A nanobody against a rhodanese domain-containing protein

A tryptophan sits on a helix of the target, a rhodanese domain-containing protein from the PVC group, in a site mixing greasy and charged side chains. All structures and binding effects here come from computation rather than measurement.

Target sequence: MIDPSWEVDVPSVMEMKSVRMIDIRTADEVAFAPLAGEHEHIPMDRLLNEPEAIHPDEVTILVCAAGIRSGMATEWFRKQGVDSVYSLIGGQPVWNQIYTMN

Starting nanobody: DVQLVESGGGLVQPGGSLRLSCAASESSISGYVMAWYRQGPGEQRELVAVITIKGDPLYADSVKGRFTISRDNAKNMVYLLMSNLRPEDTAVYYCNRIEHEPWGQGTQVTVSS

Numbering runs sequentially along each chain, not by an antibody scheme. Each trial makes one or two swaps in the parent, the best nanobody so far.

Trial 1. The binder's CDR2 residue Leu58 rests against target Leu48, Met72 and Trp76, while Tyr59 grazes target Met72 and Glu75. Is L58W + Y59F bad news for predicted binding? Result: Yes, very bad news. No reliable complex emerges. Tryptophan may overcrowd Leu58's spot, though the swaps are not separated.

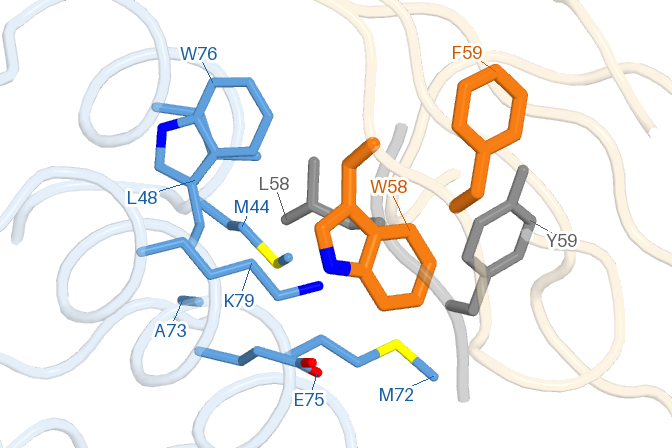
L58W + Y59F near target Leu48, Met72 and Trp76, with old side chains gray, new ones orange and target residues blue. Here and below, any dashes link polar atoms that lie close in one sampled model; the discussion ignores those that don't recur across predictions.

Trial 2. Does Y59W, enlarging the tyrosine that grazes target Met72 and Glu75, weaken modelled binding? Result: Yes, it does. Trp59 only brushes Met72, and binder Asp56 loses its hydrogen bond to target Trp76. The larger ring may nudge the loop while gaining no packing.

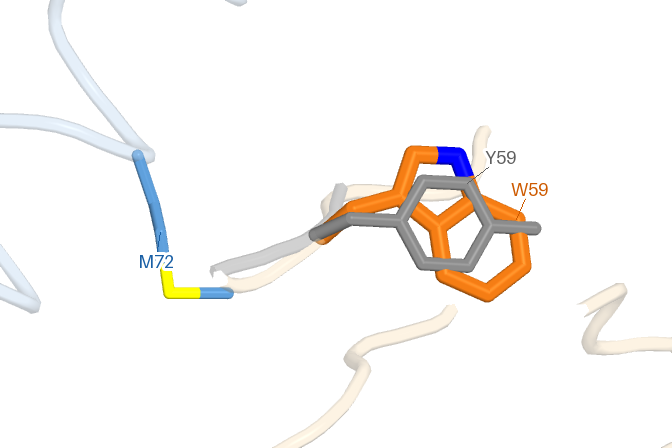
Y59W beside target Met72.

Trial 3. In CDR3, Glu99 touches target Thr26 and forms a salt bridge with Arg69, close to the like-charged Glu29. Is the E99Y variant a stronger predicted binder than the parent? Result: No, far weaker. Its placement becomes uncertain, perhaps because a bulky neutral ring replaces Arg69's charge partner.

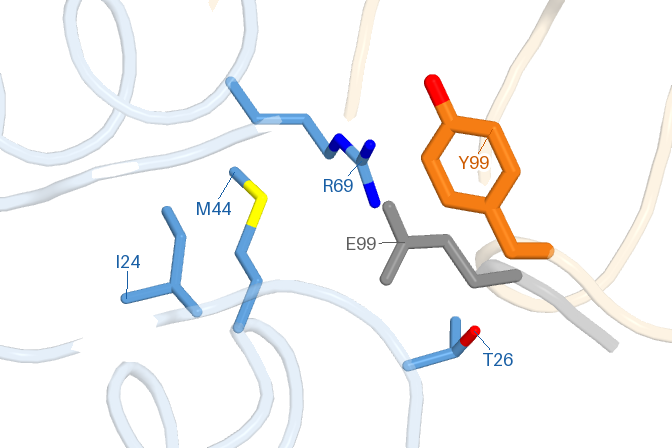
E99Y with target Thr26, Met44 and Arg69.

Trial 4. Asp56 in CDR2 hydrogen-bonds to target Trp76, and Ile98 in CDR3 lies against target Met44 and Asp45. Is D56K + I98V expected to increase affinity? Result: No, a large decrease is expected, with no dependable docking. Lysine cannot accept the tryptophan's hydrogen bond and valine offers less packing surface, so either could be responsible.

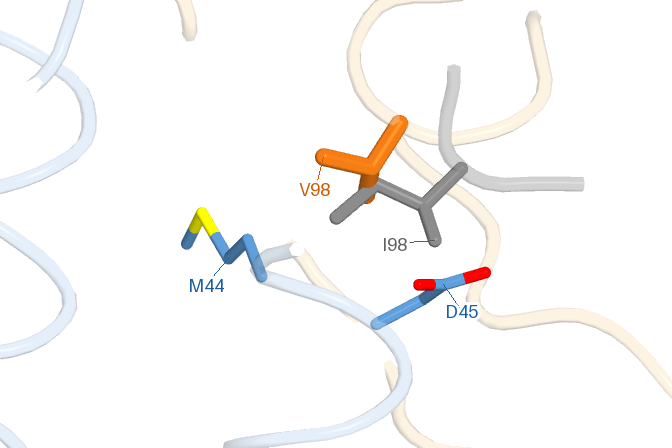
I98V with target Met44 and Asp45.

Trial 5. Val50 in CDR2 leans on target Met72. What is the expected effect of V50Y on binding? Result: It is expected to diminish binding greatly. The model cannot settle on a complex, which suggests too little room for a ring here.

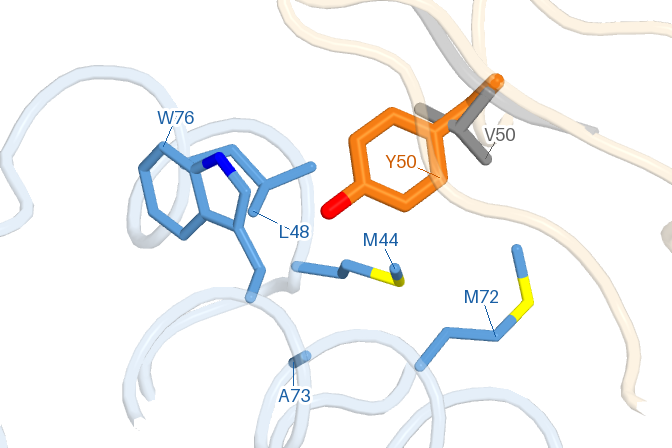
V50Y, overlaid on the parent's pose, near target Leu48, Met72 and Trp76.

Trial 6. Leu58 meets target Leu48, Met72 and Trp76, and Ile98 meets target Met44 and Asp45. Is L58F + I98T bad news for predicted binding? Result: Yes, severely so. No trustworthy arrangement remains. A rigid ring at 58 or a smaller, polar residue at 98 could each spoil hydrophobic packing.

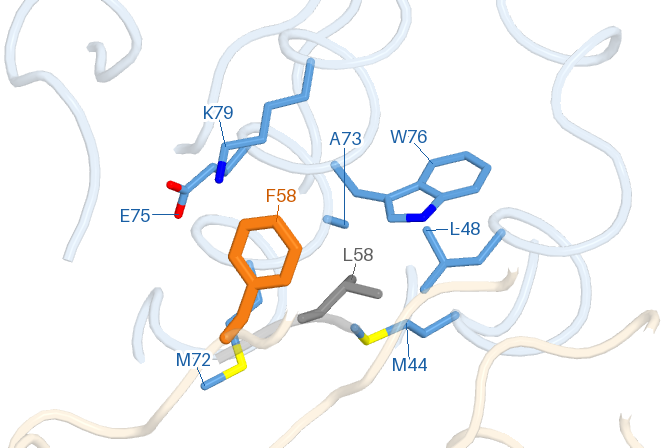
L58F among target Leu48, Met72 and Trp76.

Trial 7. Tyr59 has only glancing contact with target Met72 and Glu75. Does Y59L weaken modelled binding? Result: No, it strengthens it, and this variant becomes the parent. Leu59 touches the same two residues just as lightly, so the contacts do not explain the gain.

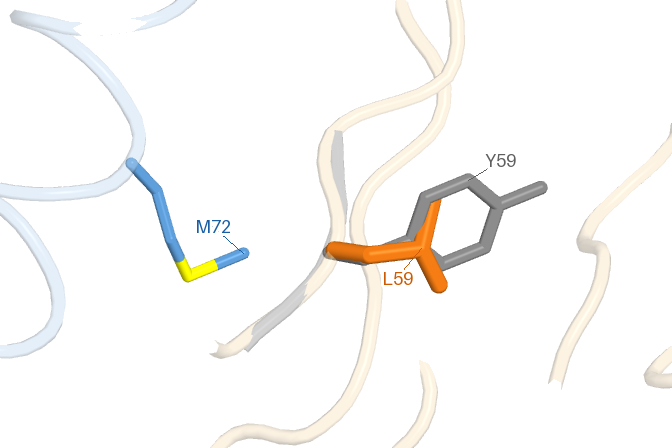
Y59L beside target Met72.

Trial 8. Is V50T, which changes the valine against target Met72, a stronger predicted binder than the parent? Result: No, much weaker, with no reliable docking. Threonine has nearly valine's shape, so the likely trouble is a hydroxyl on a greasy surface.

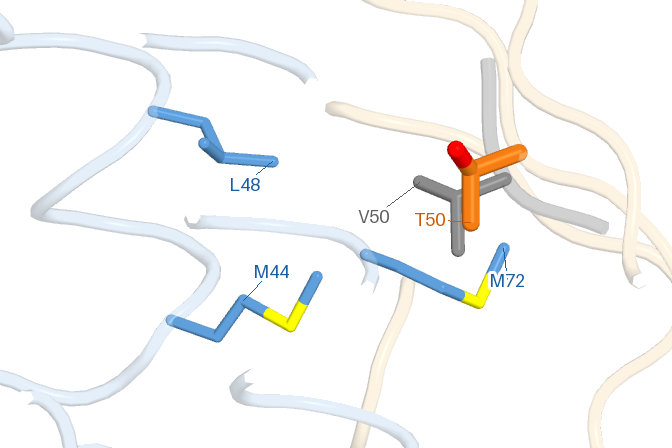
V50T with target Met44, Leu48 and Met72.

Trial 9. Is L58Y, replacing the leucine among target Leu48, Met72 and Trp76, expected to increase affinity? Result: No, a steep decrease is expected. The binder finds no convincing position. This lone swap suggests that aromatic rings fit poorly here, as trials 1 and 6 hinted.

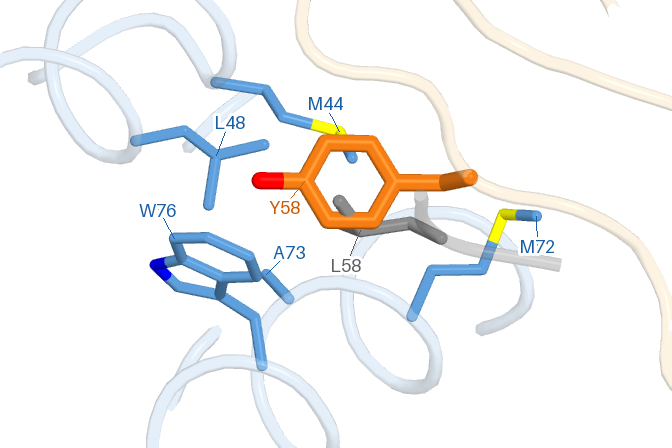
L58Y among target Leu48, Met72 and Trp76.

Trial 10. Asp56 accepts a hydrogen bond from target Trp76, and Leu59 skims target Met72 and Glu75. What is the expected effect of D56L + L59Y? Result: Binding is expected to fall sharply, leaving no credible complex. The starting design docks with Tyr59, which points to Leu56, perhaps because it is nonpolar and cannot hydrogen-bond.

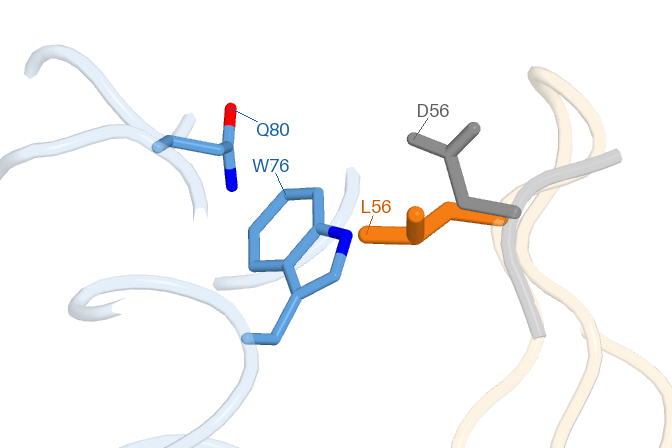
D56L, overlaid on the parent's pose, near target Trp76 and Gln80.

Trial 11. Ile53 in CDR2 lies against target Asn49, while Glu99 touches target Thr26 and pairs with Arg69 near Glu29. Is I53E + E99D bad news for predicted binding? Result: No, it is good news, and both swaps are kept. Glu53 only brushes Asn49, and binder Val33 gains contact with target Asp45. The shorter Asp99 keeps the Thr26 contact and salt bridge without approaching Glu29. Less repulsion may help, but neither swap is tested alone.

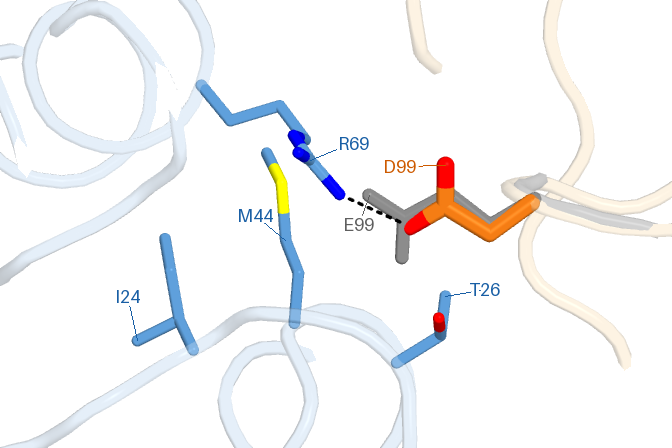
E99D with target Thr26, Met44 and Arg69.

Trial 12. Thr52 in CDR2 sits against target Leu48 and Trp76, and Asp99 touches target Thr26 and pairs with Arg69. Does T52L + D99N weaken modelled binding? Result: Yes, drastically. The complex is no longer well defined. Leucine may crowd position 52, and asparagine gives up the salt bridge, but their shares are unknown.

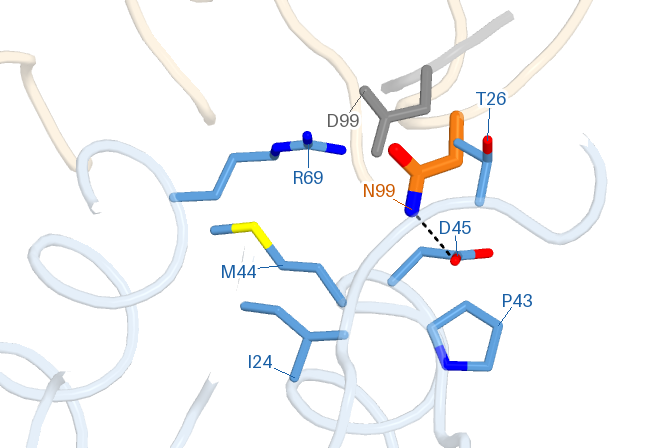
D99N near target Thr26, Asp45 and Arg69.

Trial 13. Ile98 covers target Met44 and Asp45, while Asp99 contacts target Thr26 and Arg69. Is I98T + D99E a stronger predicted binder than the parent? Result: No, far weaker, without a dependable placement. Earlier parents dock with Glu99, so suspicion falls on the smaller, polar Thr98, though it is not isolated.

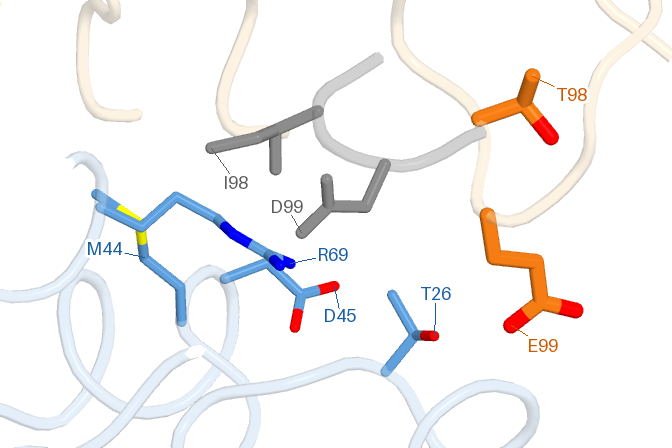
I98T + D99E, overlaid on the parent's pose, near target Met44, Asp45 and Arg69.

Trial 14. Is I98L, reshaping the side chain on target Met44 and Asp45, expected to increase affinity? Result: Yes, an increase is expected, and Leu98 is carried forward. Its partners are unchanged, so leucine's different branching may simply fit them better.

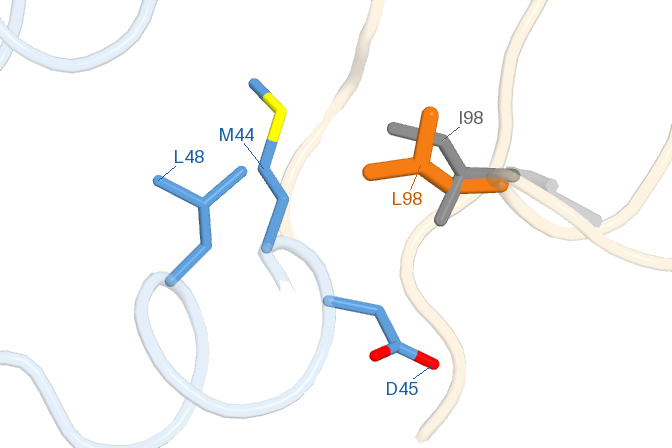
I98L with target Met44, Asp45 and Leu48.

Trial 15. Leu59 now grazes only target Met72. What is the expected effect of L59Y? Result: It is expected to have essentially no effect, so Leu59 stays. Tyrosine adds a faint touch on target Glu75. Leucine's advantage in trial 7 apparently depends on the surrounding sequence.

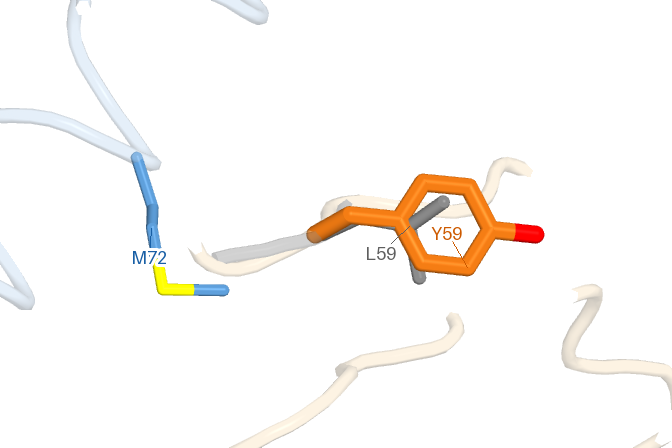
L59Y beside target Met72.

Trial 16. Val33 in CDR1 rests on target Asp45 and Leu48, and Leu59 skims target Met72. Is V33N + L59F bad news for predicted binding? Result: No, it is good news, and both swaps join the parent. Asn33 hydrogen-bonds to target Asn49 and to Asp45's side chain and backbone, while Phe59 brushes Met72 and Glu75. Binder Leu47 gains packing on target Met44 and Arg69, and Asp99 bonds to the Asp45 backbone. Binder Gly31 loses a backbone hydrogen bond to Asn49, and Thr52 and Asp56 lose packing on Trp76. The new polar network is a plausible cause, but the swaps come together.

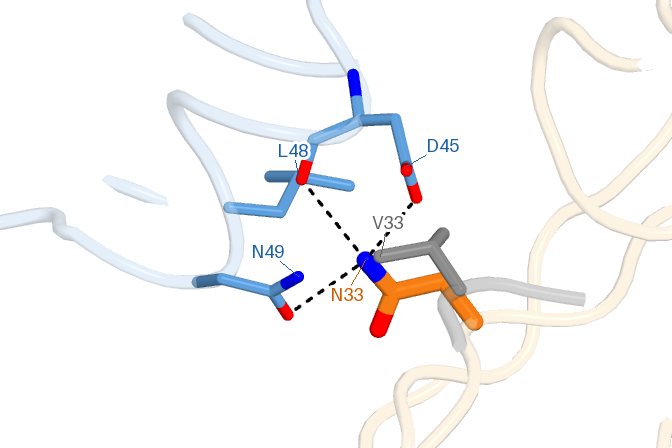
V33N with target Asp45, Leu48 and Asn49.

Trial 17. Asp99 now touches target Thr26 and Asp45 and hydrogen-bonds to the latter's backbone. Does D99L weaken modelled binding? Result: Yes, it does. Leu99 lies against target Thr26, Pro43, Met44 and Asp45, but the wider packing apparently fails to repay the lost polar interaction.

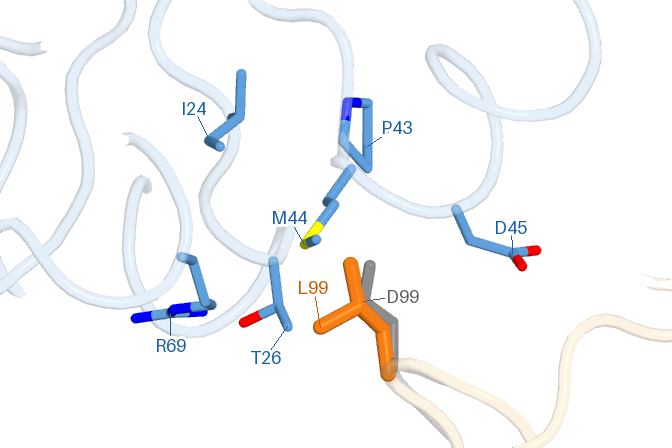
D99L among target Thr26, Pro43, Met44 and Asp45.

Trial 18. Is L58G, removing the side chain that meets target Leu48, Met72 and Trp76, a stronger predicted binder than the parent? Result: No, much weaker. Gly58 hardly reaches Met72, and binder Asp56 loses its bond to Trp76. Glycine probably leaves the hydrophobic patch unfilled and loosens the loop.

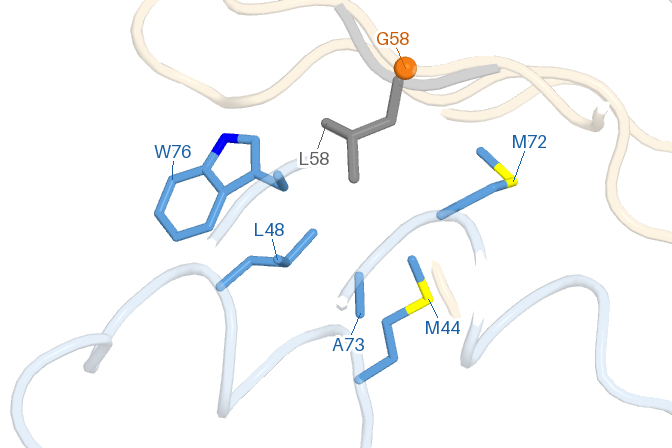
L58G near target Leu48, Met72 and Trp76.

Trial 19. Is L58I, an isomer of the leucine on target Leu48, Met72 and Trp76, expected to increase affinity? Result: No, little change is expected, so Leu58 stays. Ile58 keeps all three contacts, suggesting that a similar aliphatic shape suffices. Binder Asp56 again loses its bond to Trp76, so that loss need not be costly.

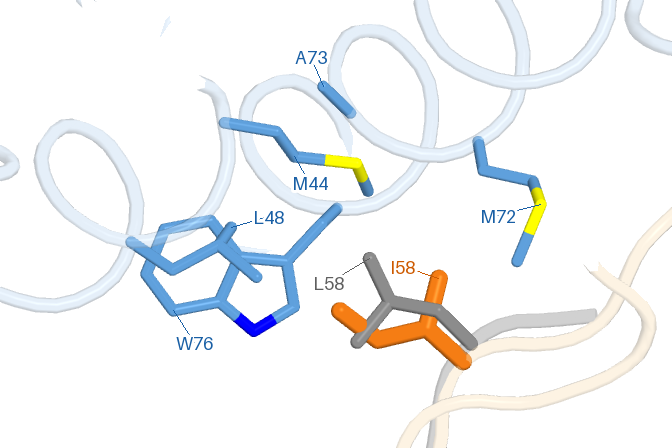
L58I among target Leu48, Met72 and Trp76.

The best design overall comes from trial 16 and carries V33N + I53E + Y59F + I98L + E99D. It is predicted to bind far better than the start, with a confidently modelled interface.

Final nanobody: DVQLVESGGGLVQPGGSLRLSCAASESSISGYNMAWYRQGPGEQRELVAVITEKGDPLFADSVKGRFTISRDNAKNMVYLLMSNLRPEDTAVYYCNRLDHEPWGQGTQVTVSS

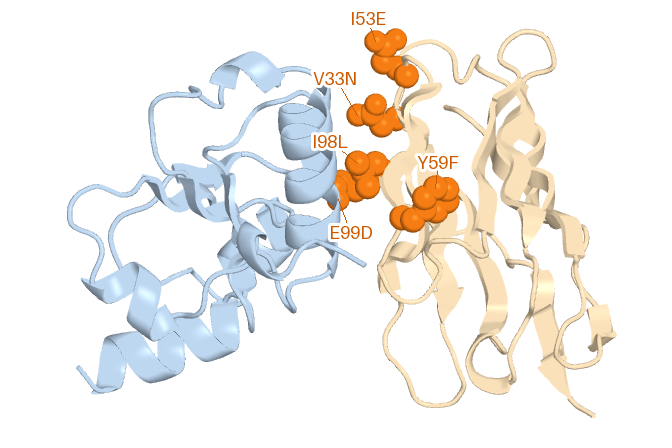
The final complex, with the target pale blue, the binder pale orange and side chains that differ from the start as orange spheres.

What does this target want from a binder? The predictions favor medium-sized aliphatic side chains on its greasy surface: leucine or isoleucine at binder position 58 against target Leu48, Met72 and Trp76, valine at 50 against Met72, and leucine at 98 against Met44 and Asp45. Around these they favor short polar residues, with binder Asp56 facing Trp76, Asp99 near Thr26 and Asp45 and, on evidence from a paired swap, Asn33 bonding to Asp45 and Asn49.

The binder's framework adds contacts that no trial tests: Leu47 on target Met44, Arg69 and Met72, Asp61 at Met1 and Ile2, and Lys64 in a salt bridge with Glu75. Peripheral position 59 tolerates leucine, phenylalanine or tyrosine. The predictions argue against tryptophan there, aromatic rings at 50, 58 or 99, threonine at 50, glycine at 58, and leucine at 56 or 99.